Biochemist: The target is a response regulator receiver protein from Rhodobacterales, and the binder is a 90-residue helical minibinder.

Target sequence: MAGKSILLAEDEDGIATALDFLLRREGYRVQRVADGDTAWAALEETQPDLVVLDVMLPGRTGFDICQAIRRDPGLSGLRILMMTARGGEVERRKGLALGADAFLTKPFATADLLAQIRVLLGGEVDA

Starting binder sequence: SREEVEEKAFMLAEGLAQLYEIRMRSLRNGDKKMAEVARKLMFEVVARLKKFAKSVEDEEEARRLFLRYLRELPGEGVEEKMKILEPFLN

Here is the predicted structure of the unmutated complex.
């Protein structure tokens, strides 16, 4: 449903601005943060429906945040989409093992990003 | 440090590559507003690259790293992306 909230944790301003614009046009409410400590604080304060989480954040890394989210029972319903520019399969496997729901390698097609978000937020998937 | 310079150069290159992908897809879909937003953001990445390069000890190496990473990243339009950088290259 439009109006779902997304926390966008990305420290590269151009990417963050473009994704913010794209996601808002899709109907999502977006909050941007540019480092891991701010991301964690925002997650606790606002409890979004989804976090789009860069692996390489200043401060707490995306992996540290992902792990912390999954250890927090108050955030158990939070969907996690991780993104990285490097590491490919190794970082993907690590992120998924830590509890991420999806993983994208930059540069990704915007259609792939949007499709994954729709699945994570709109998917009451049977089986 | 050297590692920090490499990381920053790579981050800027990935930013430009991602923004270019957004622009090209927007143009294909007839989304002129998003294409213009992406174009303006690409020029802002170039401006940040210029500032970053001047802030490091070896300015020429920072530019070379950025260009190398940009060429190595997957995606279309490598030559067109390099043309955006032409005023920066010298």
């Amino acid at each position: 449903m439009a109006g779902k909230s997304i926390l966008l944790a990305e420290d590269e301003d151009g990417i963050a601005t473009a994704l913010d614009f794209l996601l808002r046009r899709e109907g999502y409410r977006v909050q941007r943060v540019a480092d891991g400590d701010t991301a964690w604080a925002a997650l606790e304060e606002t409890q979004p429906d989804l976090v789009v989480l860069d692996v390489m954040l200043p401060g707490r890394t995306g992996f540290d945040i992902c792990q912390a989210i999954r250890r927090d029972p108050g955030l158990s319903g939070l969907r996690i989409l991780m993104m990285t520019a490097r590491g490919g399969e190794v970082e993907r496997r690590k992120g998924l093992a830590l509890g991420a729901d999806a993983f994208l390698t930059k540069p990704f097609a915007t259609a792939d990003l949007l499709a994954q978000i729709r699945v994570l937020l709109g998917g009451e998937v049977d089986a | 440090s050297r590692e920090e310079v490499e990381e920053k150069a790579f981050m800027l290159a990935e930013g430009l590559a991602q923004l270019y992908e957004i622009r090209m897809r927007s143009l294909r879909n007839g989304d002129k507003k998003m294409a213009e937003v992406a174009r303006k953001l690409m020029f802002e990445v170039v401006a940040r690259l210029k500032k970053f390069a001047k802030s490091v000890e070896d300015e020429e190496e920072a530019r070379r790293l950025f260009l190398r990473y940009l060429r190595e990243l997957p995606g279309e339009g490598v030559e067109e992306k390099m043309k955006i950088l032409e005023p920066f290259l010298n």

What does the site look like?

Structural biologist: The target offers an acidic cluster of Glu10, Asp11, Glu12 and Asp54, near Met56 and Lys106. The site also takes in a helix running through Gly14, Ile15 and Phe21, and the stretch from Pro107 to Ala111. All the structures and binding effects we discuss are computed, not measured.

Biochemist: With the starting sequence as the working design, what does arginine in place of Gln18 do?

Structural biologist: It is predicted to be strongly deleterious. Gln18, on the binder's first helix, lies against the target's Ile15, Pro107 and Phe108 and hydrogen bonds to the Phe108 backbone. The mutant has no reliable bound structure, but a long, charged side chain probably fits poorly among these nonpolar neighbours.

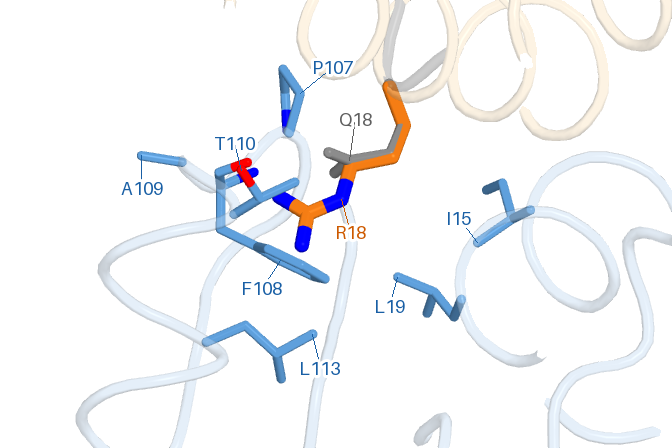
Arginine (orange) in place of binder Gln18 (gray), overlaid on the earlier pose, with target residues including Ile15, Pro107 and Phe108 in blue. These views use one predicted model apiece and draw its polar contacts as dashes; some don't hold up in repeat predictions, and the text doesn't count them.

Biochemist: What about arginine in place of Lys33?

Structural biologist: The prediction is deleterious. Lys33, on the binder's second helix, rests on target Phe21. Arginine keeps the charge, so its broader tip may be the difficulty, though the mutant's placement is too uncertain to tell.

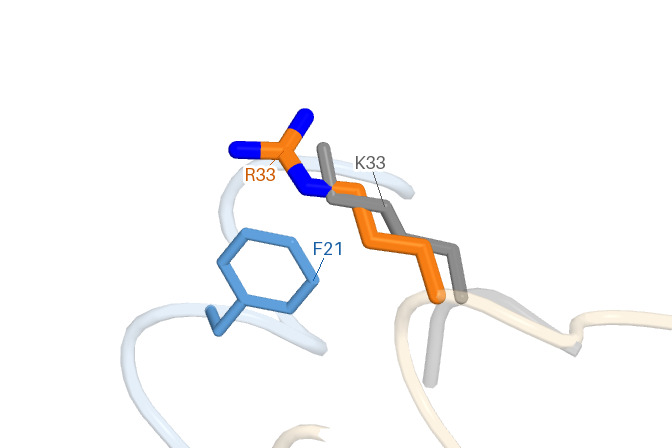
Arginine in place of binder Lys33, with target Phe21.

Biochemist: And aspartate in place of Phe10, with glutamate in place of Asp31?

Structural biologist: Together they are predicted to be strongly deleterious. The binder's first-helix Phe10 covers target Ala85 and Arg86, while its loop residue Asp31 forms a salt bridge with target Arg25. No dependable complex emerges. Losing the aromatic ring is the bigger chemical change, but either mutation could be responsible.

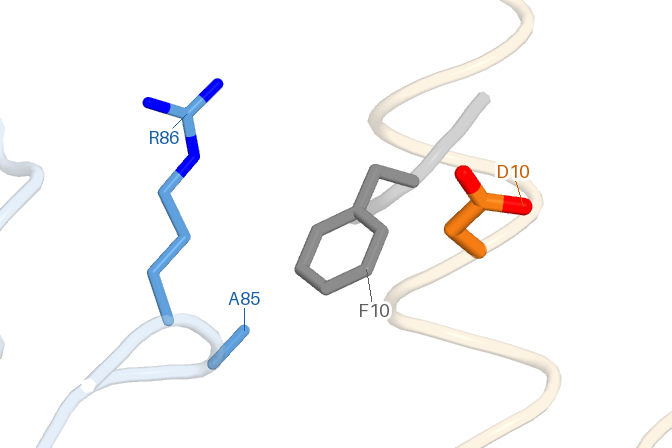
Aspartate in place of binder Phe10, with target Ala85 and Arg86.

Biochemist: How does lysine in place of Leu41 fare?

Structural biologist: It is predicted to be deleterious. Leu41, on the binder's second helix, sits against target Thr17 and Ala18. The lysine's contacts are uncertain, but that patch offers no opposite charge, so it plausibly prefers a nonpolar partner.

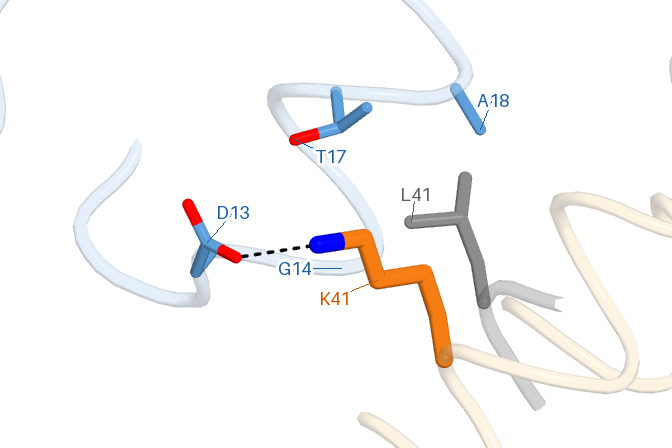
Lysine in place of binder Leu41, with target Asp13, Gly14, Thr17 and Ala18.

Biochemist: What happens with lysine in place of Glu21?

Structural biologist: A strongly deleterious effect is predicted. Glu21, on the binder's first helix, touches target Ala109, and the charge reversal leaves no trustworthy pose. That contact alone doesn't explain so large an effect.

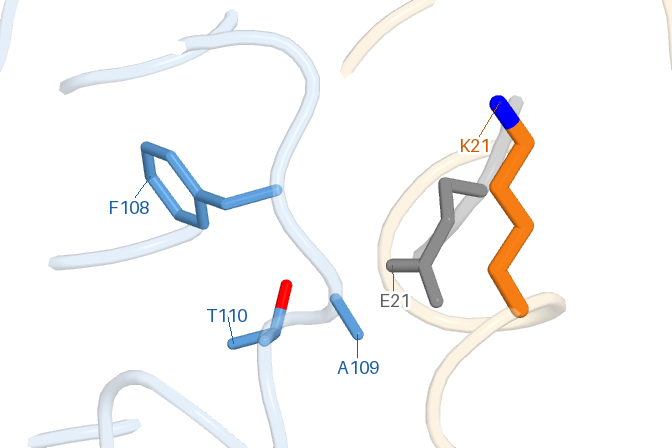
Lysine in place of binder Glu21, with target Phe108, Ala109 and Thr110.

Biochemist: And aspartate in place of Gly15, alongside arginine in place of Tyr69?

Structural biologist: This design is predicted to be strongly deleterious. Gly15, on the binder's first helix, grazes target Glu12 and Ile15, and Tyr69, on its third, just reaches target Arg86. The mutant cannot be placed with confidence. Each mutation could bring like charges together, but their effects aren't separated.

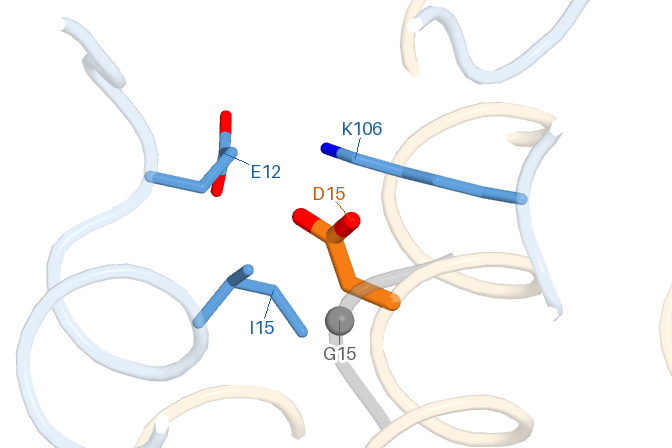
Aspartate in place of binder Gly15, with target Glu12, Ile15 and Lys106.

Biochemist: What about tryptophan in place of Leu19?

Structural biologist: Strongly deleterious, by the prediction. Leu19, on the binder's first helix, lies over target Gly14, where the absence of a side chain allows a close approach. Tryptophan may be too bulky there, although no reliable pose confirms it. The starting sequence remains the working design.

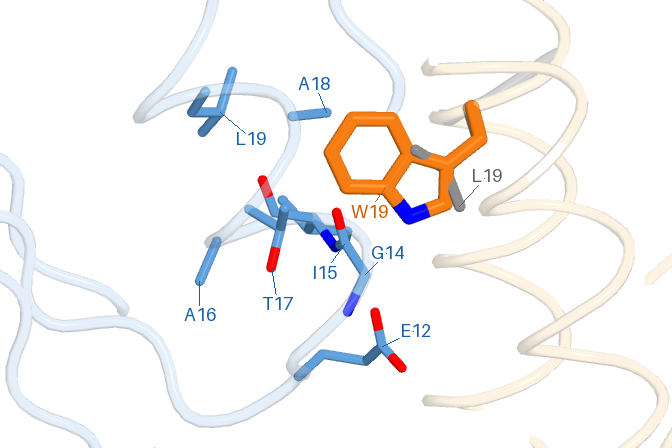
Tryptophan in place of binder Leu19, overlaid on the earlier pose, with target Gly14, Ile15 and Ala18.

Biochemist: What does lysine in place of Met11 do?

Structural biologist: It is predicted to be strongly beneficial. Met11, on the binder's first helix, simply leans on target Glu12. Lysine forms salt bridges with the target's Glu10, Asp11 and Asp54, lies against its Met56 and hydrogen bonds to that residue's backbone. Binder Phe10 also gains contact with Met56. Pairing with the acidic cluster apparently outweighs the like charge of target Lys106 nearby. Lys11 joins the working design.

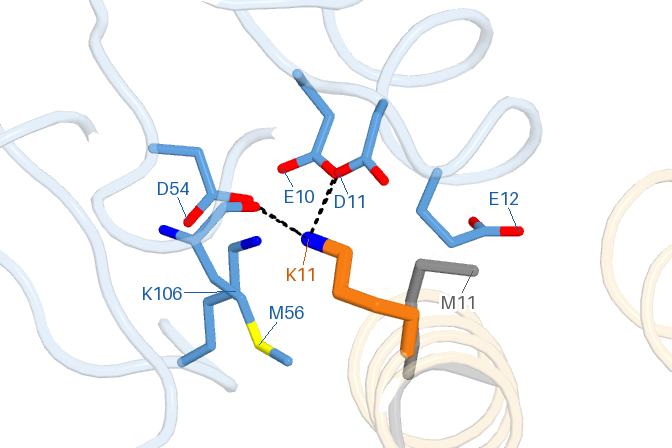
Lysine in place of binder Met11, with target Glu10, Asp11, Glu12, Asp54, Met56 and Lys106.

Biochemist: And phenylalanine in place of Glu7, with glutamate in place of the binder's Arg25?

Structural biologist: The pair is predicted to be beneficial. Both sit on the first helix. Binder Glu7 contacts target Met56, whereas phenylalanine extends to Leu57 and Pro58 as well. Binder Arg25 only brushes target Ala109, whereas glutamate settles against Ala109 and Thr110, hydrogen bonding to the Thr110 side chain and the backbones of Thr110 and Ala111. A carboxylate generally suits the free backbone amides at the start of a helix. Neither mutation can take the credit alone, and both are carried forward.

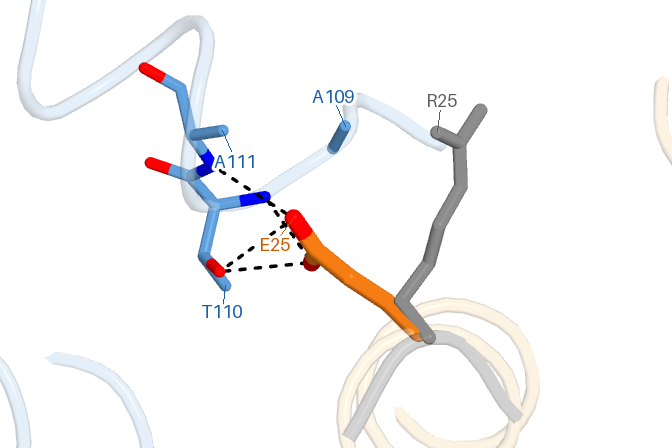
Glutamate in place of binder Arg25, with target Ala109, Thr110 and Ala111.

Biochemist: How does leucine in place of Pro74 fare?

Structural biologist: The prediction is beneficial. Pro74, on the binder's third helix, touches target Pro107, yet leucine makes no lasting target contact, so the contacts don't explain the gain. Leucine may simply suit the helix better. It enters the working design.

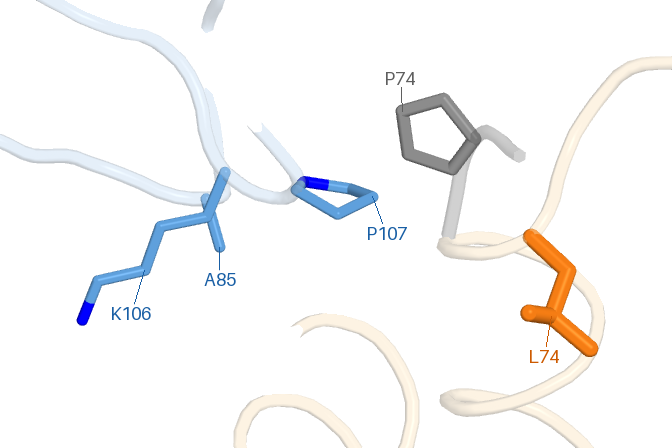
Leucine in place of binder Pro74, with target Ala85, Lys106 and Pro107.

Biochemist: What about arginine in place of Val5?

Structural biologist: That is predicted to be neutral. Neither side chain at this first-helix position consistently reaches the target, which probably explains the indifference. The working design keeps valine.

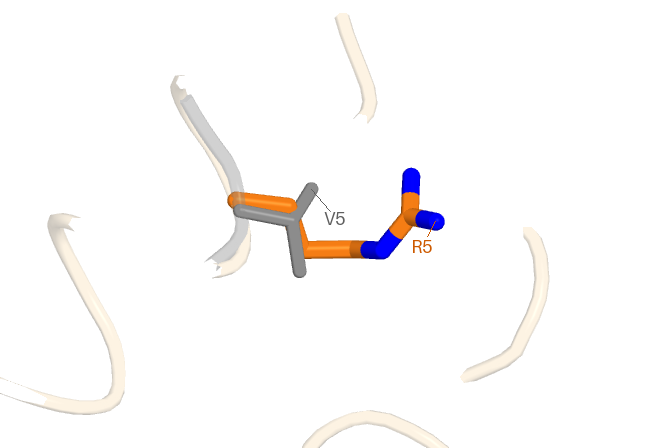
Arginine in place of binder Val5, with no target residue close enough to draw.

Biochemist: And glutamate in place of Phe7, with arginine in place of Gly15?

Structural biologist: The combination is predicted to be strongly deleterious. Binder Phe7 covers target Met56 and Pro58, while glutamate only skims Met56 and Arg86. Where glycine makes glancing contact, binder Arg15 forms a salt bridge with target Glu12 and presses on Ile15.

Elsewhere, binder Lys11 gains contact with target Glu12 but loses its salt bridge to Glu10 and its packing against Asp11. Binder Phe10 leaves target Met56, and binder Leu41 picks up target Gly14. The new salt bridge seems not to repay the disturbance around the acidic cluster, which either mutation might cause.

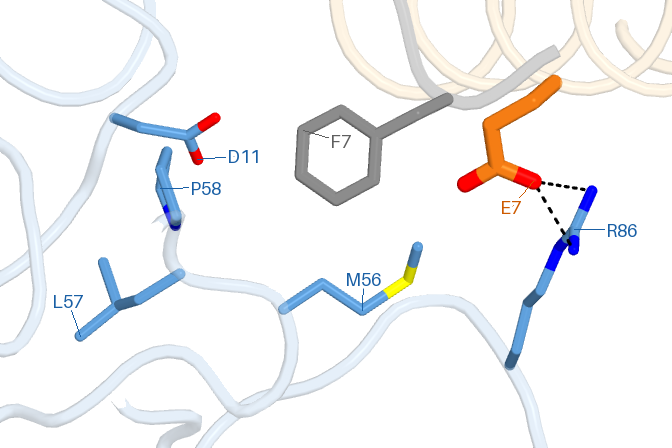
Glutamate in place of binder Phe7, with target Met56, Pro58 and Arg86.

Biochemist: What of isoleucine in place of Phe10, with leucine in place of Ala17?

Structural biologist: A deleterious effect is predicted. Binder Ile10 keeps the contact with target Met56 but gives up Ala85 and Arg86. On the same helix, Leu17 rests on target Pro107, which alanine hardly reaches. Binder Glu14 also loses contact with target Ile15 and is no longer close to Glu10. The ring's lost reach may matter, though this design doesn't isolate it.

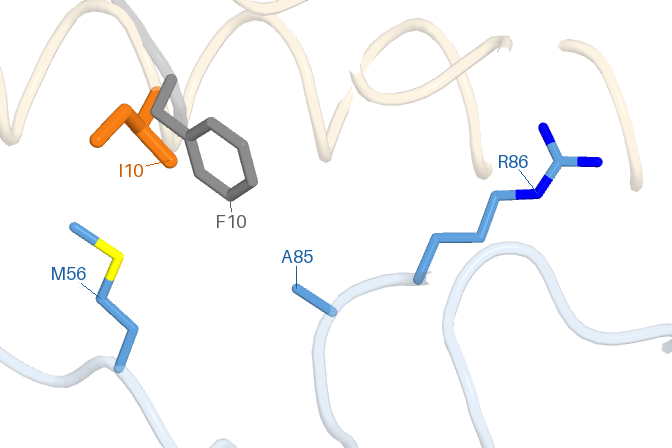
Isoleucine in place of binder Phe10, with target Met56, Ala85 and Arg86.

Biochemist: What does tyrosine in place of Glu14 do?

Structural biologist: It is predicted to be deleterious. Glu14, on the binder's first helix, contacts target Ile15 and Ala85 and forms a salt bridge with Lys106, despite lying near the target's Glu10 and Asp54. Tyrosine hydrogen bonds to those acids and Lys106, and packs against target Glu10, Glu12, Ile15 and Lys106.

Binder Leu41 gains target Gly14, but packing is lost between binder Phe7 and target Pro58, and between binder Lys11 and target Asp11. I infer that the salt bridge and the neighbours' fit are worth more than the added hydrogen bonds. Glu14 stays.

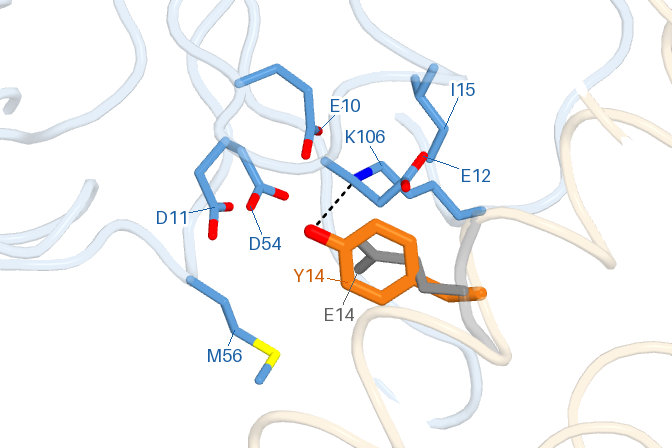
Tyrosine in place of binder Glu14, with target Glu10, Ile15, Asp54 and Lys106.

Biochemist: And arginine in place of Phe7?

Structural biologist: Neutral is the prediction. The ring's packing against target Met56 and Pro58 gives way to faint contact with Met56 and Leu57. Binder Lys11 also loses its packing against target Asp11 and its hydrogen bond to the Met56 backbone. The contacts don't explain why this costs so little, but an aromatic ring appears dispensable here. The working design retains Phe7.

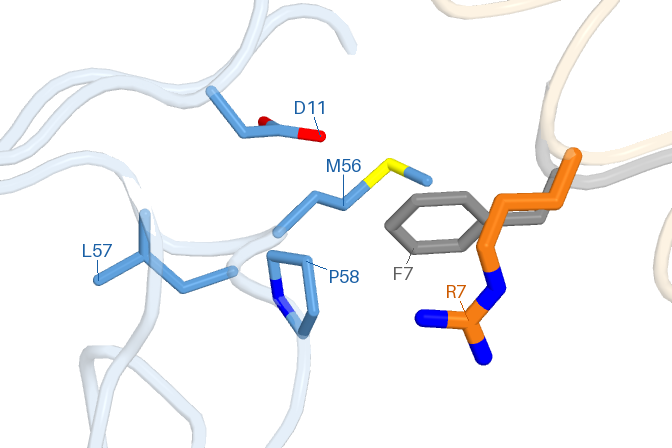
Arginine in place of binder Phe7, with target Asp11, Met56, Leu57 and Pro58.

Biochemist: How does valine in place of Gln18 fare?

Structural biologist: It is predicted to be neutral. Valine keeps the contacts with target Ile15 and Pro107 and adds Lys106, but loses Phe108, including the backbone hydrogen bond. Nonpolar packing seems an adequate substitute. The mutation is not carried forward.

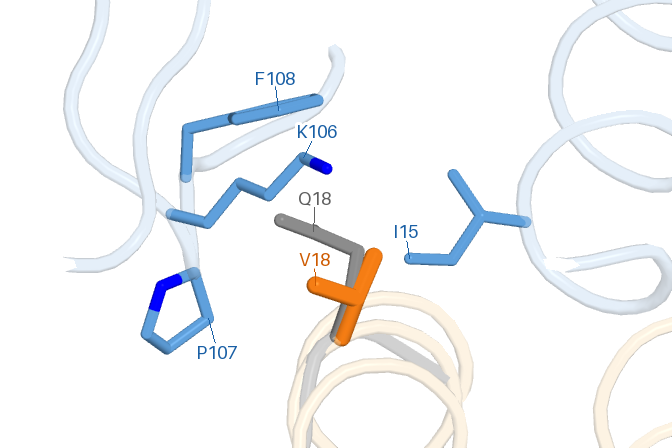
Valine in place of binder Gln18, with target Ile15, Lys106, Pro107 and Phe108.

Biochemist: And methionine in place of Gln18?

Structural biologist: This too is predicted to be neutral. Methionine lacks glutamine's hydrogen bond but keeps the packing against target Ile15, Pro107 and Phe108, adding Lys106. The position appears to accept uncharged side chains of several shapes, unlike arginine in the starting sequence. Gln18 remains.

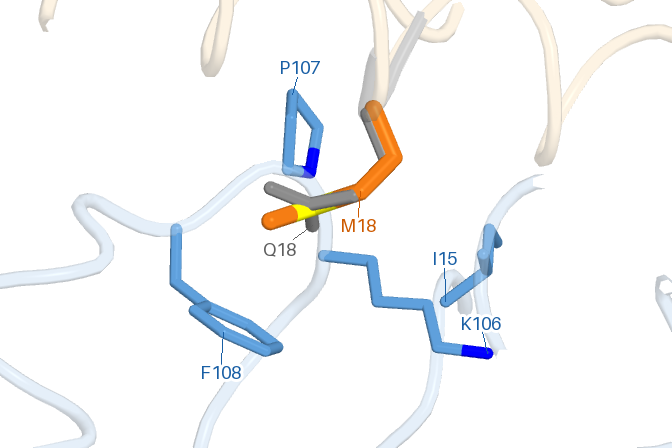
Methionine in place of binder Gln18, with target Ile15, Lys106, Pro107 and Phe108.

Biochemist: Which design is best overall?

Structural biologist: The one with phenylalanine in place of Glu7, lysine in place of Met11, glutamate in place of Arg25 and leucine in place of Pro74. Together these are predicted to be strongly beneficial relative to the start, and the interface is modelled with confidence.

Final binder sequence: SREEVEFKAFKLAEGLAQLYEIRMESLRNGDKKMAEVARKLMFEVVARLKKFAKSVEDEEEARRLFLRYLRELLGEGVEEKMKILEPFLN

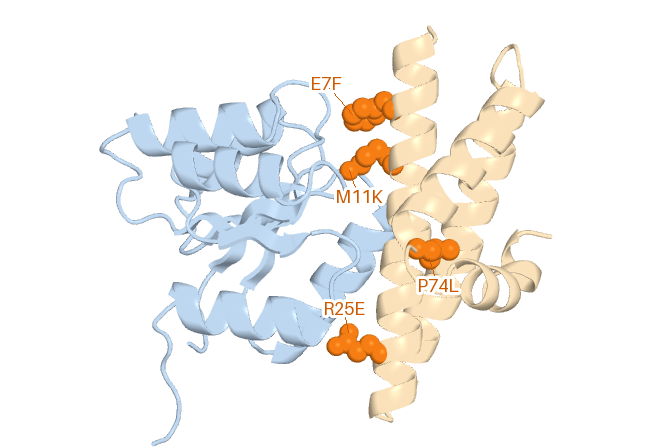
The whole final complex, with the target pale blue, the binder pale orange and the side chains that differ from the start as orange spheres.

Biochemist: So what does this target want from a binder?

Structural biologist: The predictions favor matched charges along the binder's first helix: Lys11 for the target's acidic cluster, the clearest single gain, and Glu14 for target Lys106. Around them they favor an uncharged residue at binder position 18 and glutamate at 21. Binder Phe10 over target Met56, Ala85 and Arg86, and binder Glu25 against target Thr110 and Ala111, also look suitable, though that evidence comes from paired mutations. Position 7 accepts phenylalanine or arginine, and position 74 prefers leucine to proline.

Along the target helix from Gly14 to Phe21, they favor keeping the binder's Leu19, Lys33 and Leu41. They argue against arginine at binder positions 18 or 33, tryptophan at 19, lysine at 21 or 41, tyrosine at 14 and, less certainly, a charged side chain in place of Gly15.